# Designing an antibody Fv against a halobacterial sulfur transfer protein

The target is a sulfur transfer protein involved in thiamine biosynthesis, from Halobacteria. The site considered here spans helical and strand surfaces, an acidic loop and the glycine-rich C-terminal tail.

Target sequence: MRVTVDVKGETTHEIDLEELGTAGGSGGRSEPTYADLLGAVDLSPHEVSVLVDGRPVPEDQPVDSDEVTVLRLIKGGAA

Starting Fv: VH: QVQLQESGPGLVKPSETLSLTCSVSGASISNGYDIWIRQPAGKGLEWIGRFQVGGKTYYNPSLRSRVTMSVDTSKNQFSLKLTSVTAADTAVYYCARLSVDYETYYGDYYWGQGTLVTVSS VL: DIQMTQSPATLSASVGDRVSITCRASQSISSFLAWYQQKPGKAPKLLIYKASNLQSGVPSRFSGSGSGSEFTLTISSLQPDDFAIYYCQQHRGYYLTFGQGTKVEIK

Computed backbone of the complex, before any changes:
């Protein structure tokens, strides 16, 4: 499954979830999380808000959408 | 302007539960991250945890077995509970939050003034 | 678990001095580091985010540098208002940690 990750006001990434499972080196896991998706675009869960359909999602939840919006919040620091 | 204010008992007996509430004005608590940080007298800052409505809660591993954070969106408040307290839990407790405006893609970080909690008989 | 070590613990300096504070991480944190200033009886105030970006309203004499595991906060010309305790904070992992603090005091 390919996921479009729109980092608002910056750029859009196309991430292949199967490559994340393989590149992660964890083996056996085929369901990357939103935290794994953020790692692929070099972002910390503490400095962004991850949105699906305009609503925040748990970072440890498996990715279940092909369209993800990321709001970078670094001007207000990290939580 | 976003403002945060801690409230709760300033004195807690050993072995009891420390309970604090942070009241938020000027922004919706449903957007962003809710944070607790503490500072023992004359010591450094210790991050307690982070809560996000609809997101994951993360706790400092050294406190995880004793700490719970929660939110009451109807009152625009978030809370901390720390169980089985000892004198080592005496500290100034700060609430903080990263408030987010999803229409403008702007977030900013806000702190409360801090409240001293003393653990003593 | 990522540990942050600041040096020096205390820094004595005069108004007008250029001072630097170093923060080291026990493992790489990329640029996921913030710097805070705290004055007595006050909450910490964010100075620098993402290792090198100046927070709005912070004087330009403050600057941050570094990436990976070593970071520096620099005050180019120390002012009376700058005598405070400074903390670094990493946010790479799932758990945030602060450095132990650096007190900047009048010589």
């Amino acid at each position: 499954m390919r996921v479009t990750v729109d980092v608002k006001g910056e750029t859009t990434h196309e991430i292949d979830l199967e490559e994340l499972g393989t590149a992660g080196g964890s083996g056996g896991r085929s369901e990357p999380t939103y935290a794994d998706l953020l790692g692929a675009v070099d972002l910390s869960p503490h400095e962004v808000s991850v949105l699906v359909d305009g609503r925040p999602v748990p970072e440890d939840q498996p990715v279940d959408s092909d369209e993800v919006t990321v709001l970078r919040l670094i001007k207000g620091g990290a939580a | 302007q976003v403002q945060l204010q801690e409230s709760g008992p300033g004195l807690v007996k050993p072995s009891e539960t420390l309970s604090l509430t942070c009241s938020v004005s000027g922004a919706s608590i449903s957007n962003g991250y809710d944070i607790w940080i503490r500072q023992p007298a004359g010591k450094g800052l210790e991050w307690i945890g982070r809560f996000q409505v609809g997101g994951k809660t993360y706790y400092n591993p050294s406190l995880r077995s004793r700490v719970t954070m929660s939110v009451d969106t109807s009152k625009n408040q978030f809370s901390l509970k720390l169980t089985s307290v000892t004198a080592a839990d005496t500290a100034v407790y700060y609430c903080a939050r990263l408030s987010v405006d999803y229409e403008t893609y702007y977030g900013d970080y806000y702190w409360g003034q801090g409240t001293l909690v003393t653990v003593s008989s | 678990d990522i540990q942050m070590t600041q040096s020096p613990a205390t820094l004595s300096a005069s108004v007008g001095d250029r001072v630097s504070i170093t923060c080291r991480a026990s493992q790489s944190i990329s640029s996921f580091l913030a710097w805070y200033q705290q004055k007595p009886g006050k909450a910490p105030k964010l100075l620098i985010y993402k290792a090198s970006n100046l927070q709005s309203g912070v004087p330009s004499r403050f600057s941050g540098s570094g990436s990976g595991s070593e970071f520096t906060l620099t005050i180019s010309s120390l002012q009376p208002d700058d005598f405070a305790i400074y903390y670094c904070q990493q946010h790479r992992g799932y758990y945030l940690t602060f450095g132990q603090g650096t007190k900047v005091e009048i010589k």

Every structure and outcome here comes from computation, with no experimental measurement behind it. Binder residues are marked VH or VL and numbered sequentially along each chain; unmarked residues belong to the target. Each mutant is compared with the template, the best design so far. Initially that is the starting Fv, which the model cannot place reliably on the target.

## VH R50Q + VL L96E

What comes of removing a positive charge and adding a negative one?

Prediction: The mutant ranks lower. Neither design docks convincingly, so contacts cannot explain why.

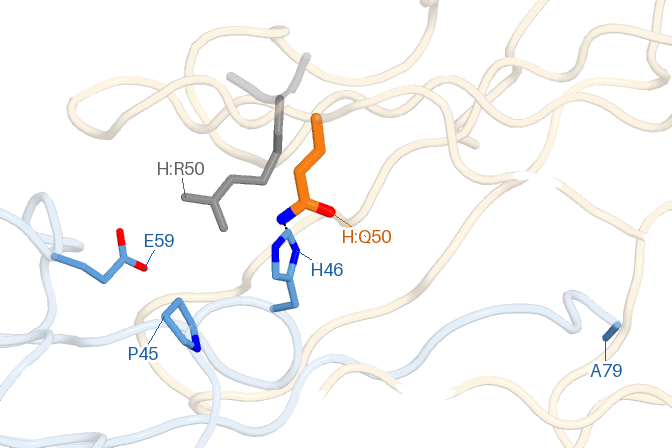
VH R50Q near P45, H46 and E59, with the old side chain gray, the new one orange and target residues blue. These views use one predicted model apiece and draw its polar contacts as dashes; the text goes by what most predictions agree on, which may be fewer bonds.

## VH Y33H

How does histidine compare with tyrosine in CDR-H1?

Prediction: It ranks higher and becomes the template. A defined pose emerges, with VH H33 hydrogen-bonding to the V48 backbone. The smaller, polar ring may suit this exposed stretch of main chain.

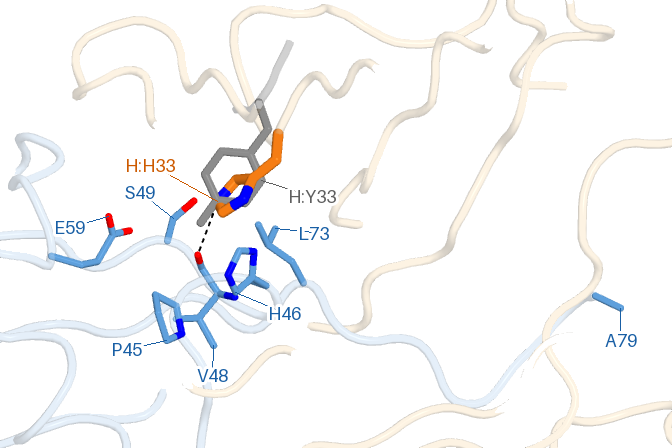
VH Y33H beside H46, V48 and L73.

## VH Y109S

What if a CDR-H3 tyrosine shrinks to serine?

Prediction: Binding improves in the model, and the change is kept. The tyrosine has no consistent contact, and serine only grazes I74. However, VH L98 now packs against I74, and VL K50 no longer sits near the similarly charged R72, suggesting an indirect benefit.

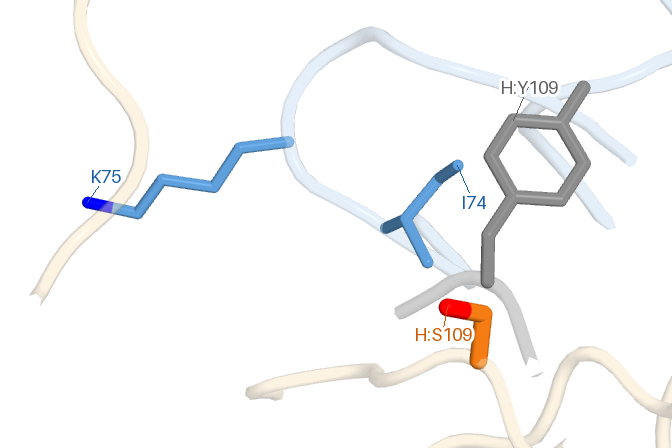
VH Y109S with I74 and K75.

## VH H33F

Can phenylalanine stand in for histidine?

Prediction: This mutant is less likely to bind, by the model. Phenylalanine still packs against H46 and L73 and adds V48, but its ring cannot hydrogen-bond to the V48 backbone. VL L96 also loses A78 and A79. Packing alone seems a poor substitute for the polar contact.

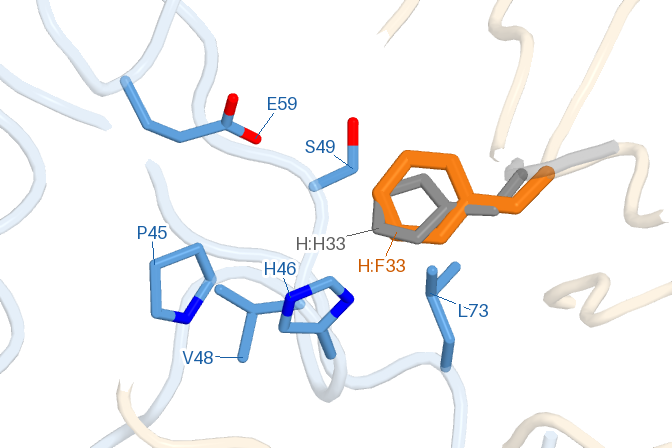
VH H33F among H46, V48 and L73.

## VH H33I + VH Y58I

What happens when two rings become isoleucines?

Prediction: The mutant ranks far lower, with no reliable pose. In the template, VH H33 hydrogen-bonds to V48, and VH Y58 to E59 and D60. Isoleucine side chains can make none of these bonds, a plausible cause, though neither change is tested alone.

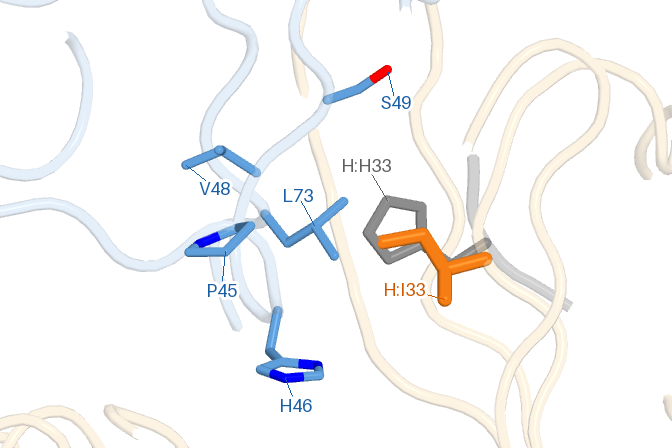
VH H33I near H46, V48 and L73.

## VH D108V

Is valine interchangeable with this CDR-H3 aspartate?

Prediction: Modelled binding is greatly reduced, and the pose becomes uncertain. VH D108 makes a backbone-to-backbone hydrogen bond with L73, which valine could in principle keep. Contacts therefore leave the loss unexplained; the branched side chain may alter the loop's shape.

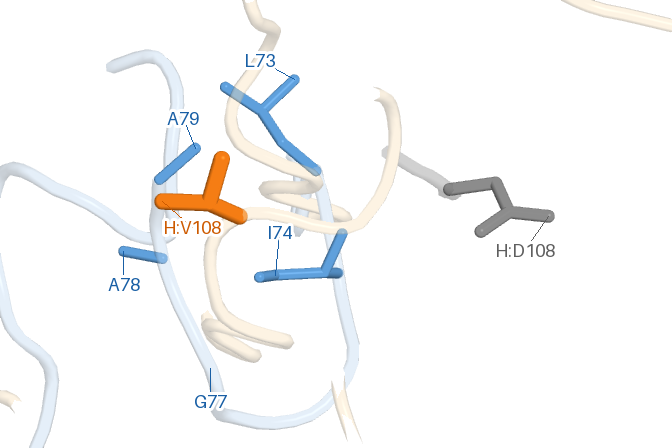
VH D108V laid onto the earlier pose, near L73, I74 and G77.

## VH S109E + VL H91Y

How do glutamate in CDR-H3 and tyrosine in CDR-L3 fare together?

Prediction: The pair ranks higher and enters the template. VL Y91 keeps histidine's backbone hydrogen bond to S44 and its H46 packing, exchanging contact with A78 for packing against S44 and E47. VH E109 has no persistent contact. Elsewhere, VH H33 gains a bond to the H46 backbone, while some VH framework contacts disappear. The larger ring may fit better, but either change could be responsible.

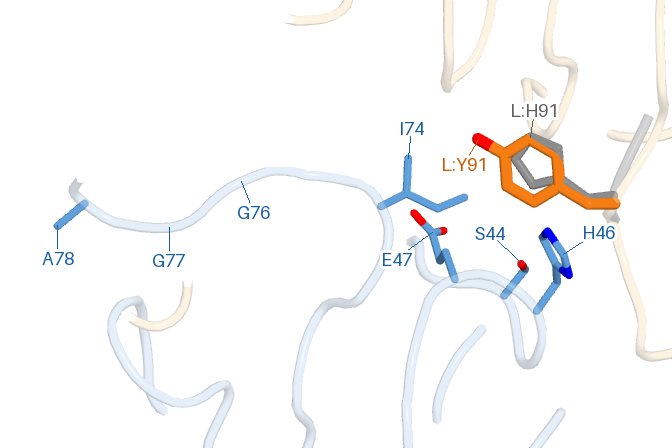
VL H91Y with S44, H46 and E47.

## VH H33Y + VH Q52F + VH Y106G + VH G107V

What follows from redistributing bulk across all three VH loops?

Prediction: The design falls far below the template. The pose shifts, and VH V107 packs against V48, S49 and L71 through L73. Meanwhile, VH Y33 trades the H46 and V48 backbone bonds for one to E59, VH F52 loses the S49 bond, and VH G106 gives up G76 packing. The new contacts apparently cannot replace the old polar network.

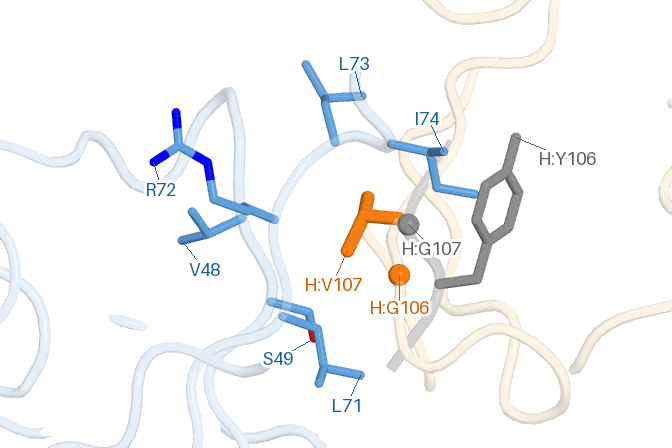
VH G107V + VH Y106G near L71, R72 and L73, with the old binder laid onto the new pose.

## VH Q52D

What does a negative charge do in CDR-H2?

Prediction: It reduces predicted binding. Glutamine hydrogen-bonds to S49 and rests against P56; aspartate does neither and sits near E59. VH Y58 also loses its bonds to E59. Repulsion from the acidic loop probably contributes.

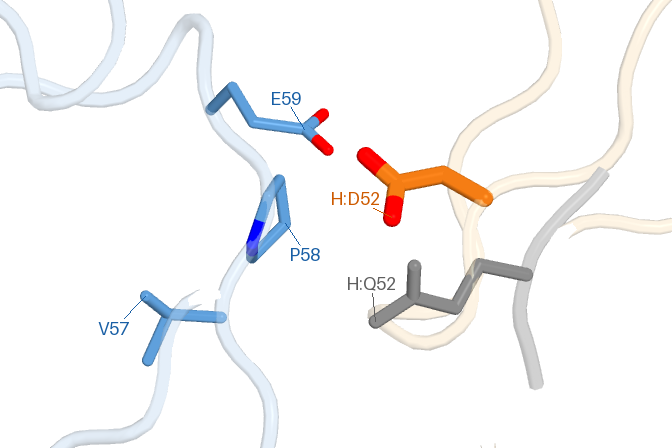
VH Q52D near V57, P58 and E59, with the old binder laid onto the new pose.

## VL R92K

Does it matter which basic residue sits here?

Prediction: The ranking is essentially unchanged, so the template stays. Arginine only brushes S44 and P45. Lysine hydrogen-bonds to S44 through its backbone, suggesting that neither side chain contributes much.

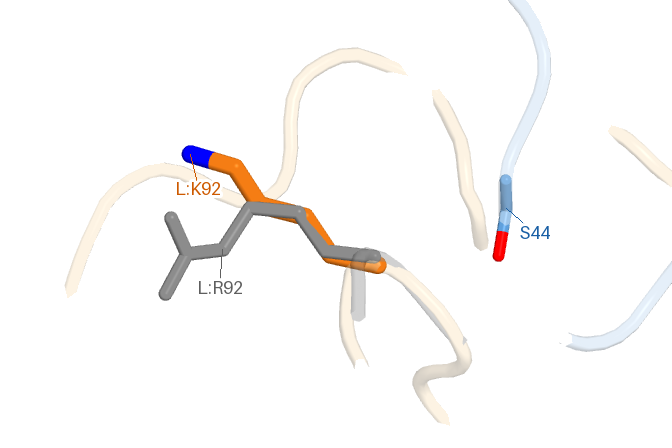
VL R92K beside S44.

## VH V100T + VH Y106E + VL R92K + VL L96A

What if that lysine accompanies three smaller or more polar residues?

Prediction: The model finds this mutant more likely to bind, and all four changes carry forward. VH T100 keeps L73 but loses L71, VH E106 gives up G76, and VL A96 retains only slight contact with H46. VL K92 remains peripheral.

The gains lie elsewhere: VH H33 bonds to the P45 backbone, VH I37 meets A79, VH W47 meets H46, and VL K50 is clear of R72. The target may settle better between the domains, though no single change can be credited.

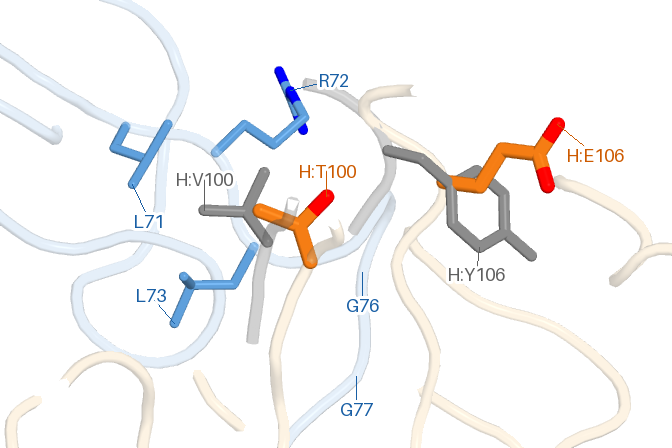
VH V100T + VH Y106E with L71, L73 and G76.

## VL G93L

What does adding a side chain to this glycine do?

Prediction: The mutant ranks lower. Its backbone still bonds to H46, but VL Y91 loses its G77 bond and A78 packing, and VH E109 loses a contact it has acquired with A79. Leucine may disturb how CDR-L3 holds the tail.

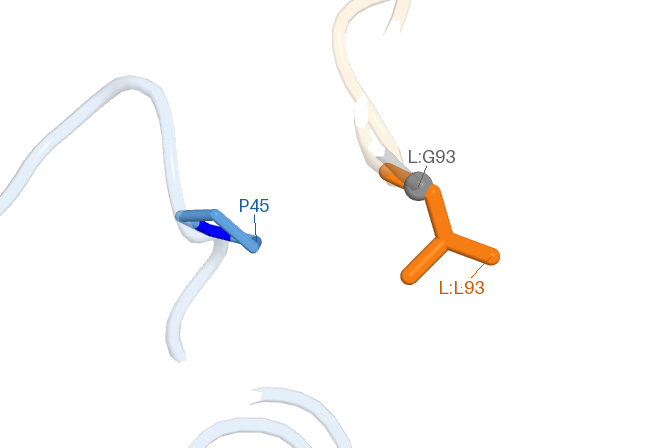
VL G93L beside P45.

## VH G54D + VH T100D + VH D108Y + VL Y91Q

How does the interface respond to rearranged acids and aromatics?

Prediction: Expected binding drops sharply, and no dependable pose remains. In the template, VL Y91 packs against S44, H46 and the tail, and VH T100 against L73; VH G54 and VH D108 make only glancing contact. Losing the ring or placing charge beside L73 could be costly, but these effects cannot be separated.

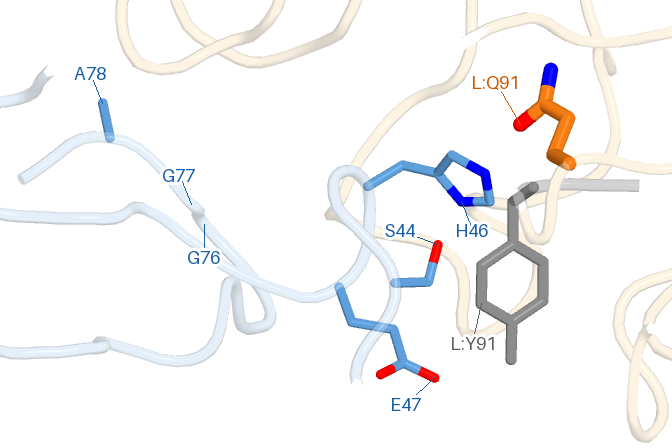
VL Y91Q with S44, H46, G77 and A78.

## VH R50K + VH Y58F + VH T100R + VL Y91L

What about two conservative swaps alongside two bolder ones?

Prediction: Together they rank far lower. The pose shifts, with VH K50 keeping the E59 salt bridge but losing H46. VH F58, lacking a hydroxyl, loses the E59 and D60 hydrogen bonds, and VL L91 no longer reaches the tail. VH R100 gains a bond to the R72 backbone, apparently too little to compensate.

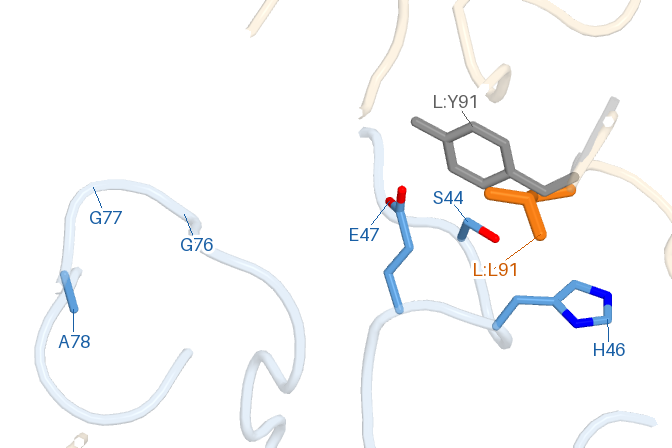
VL Y91L near S44, H46, G77 and A78.

## VH D108E + VL Y49R + VL Y94D + VL Y95N

Suppose three VL tyrosines become charged or polar while a VH acid lengthens: what then?

Prediction: Computed binding is reduced. In a shifted pose, VL D94 bonds through its backbone to H46 but loses tyrosine's T33 bond and packing against A35, E59 and D60. VL R49 contacts I74 instead of K75 and G76. VH E108 and VL N95 remain marginal, so the other changes seem likelier causes.

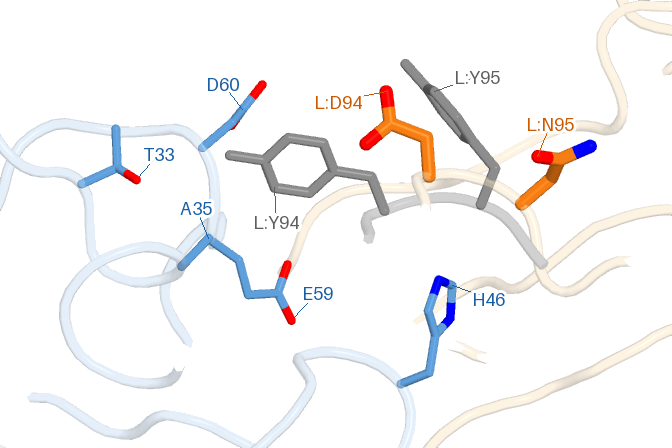
VL Y94D + VL Y95N with T33, A35, H46, E59 and D60.

## VH H33Y

How does the original tyrosine fare in the present template?

Prediction: It ranks below histidine. Tyrosine keeps the P45 and V48 backbone bonds and adds a bond to E59, but loses the one to the H46 backbone. VL Y91 also loses its G77 bond and A78 packing. Ring size therefore seems to matter alongside polarity.

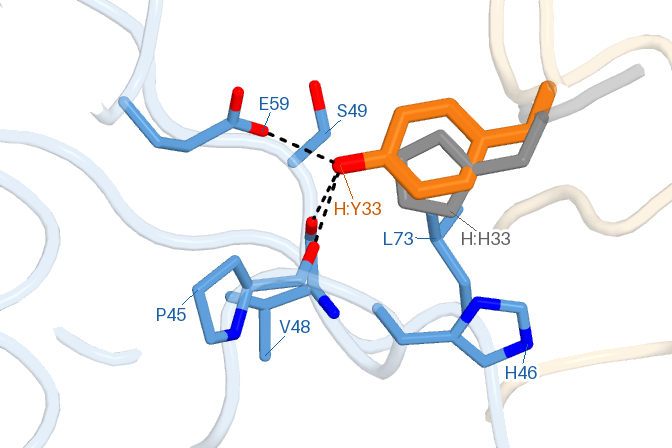
VH H33Y among P45, H46, V48 and E59.

## What this target wants from a binder

The best design carries VH Y33H + VH V100T + VH Y106E + VH Y109E + VL H91Y + VL R92K + VL L96A. It ranks far above the start and has a confidently predicted interface.

Final Fv: VH: QVQLQESGPGLVKPSETLSLTCSVSGASISNGHDIWIRQPAGKGLEWIGRFQVGGKTYYNPSLRSRVTMSVDTSKNQFSLKLTSVTAADTAVYYCARLSTDYETYEGDEYWGQGTLVTVSS VL: DIQMTQSPATLSASVGDRVSITCRASQSISSFLAWYQQKPGKAPKLLIYKASNLQSGVPSRFSGSGSGSEFTLTISSLQPDDFAIYYCQQYKGYYATFGQGTKVEIK

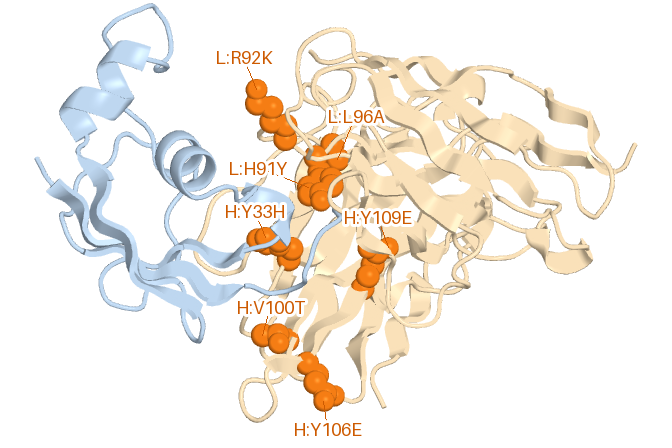
The final complex, with the target pale blue, the binder pale orange and side chains that differ from the start as orange spheres.

The predictions most clearly favor a compact, hydrogen-bonding ring at VH 33, where histidine engages the backbone of P45, H46 and V48. Around the acidic loop, they favor basic and neutral polar partners: VH R50 and VH K56 form salt bridges with E59 and D60 respectively, VH Y58 hydrogen-bonds to both acids, and VH Q52 reaches S49.

On evidence from combined changes, they also favor tyrosines at VL 91, spanning S44, H46 and the tail, and at VL 94, against T33 and the acidic loop. VH L98, VH T100 and VH Y102 cover the hydrophobic I74, L73 and L71, while framework residues receive A79.

The predictions argue against larger or purely hydrophobic side chains at VH 33, aspartate at VH 52, valine at VH 108 and leucine at VL 93. Across these mutants, extra packing is generally not favored when it costs established hydrogen bonds.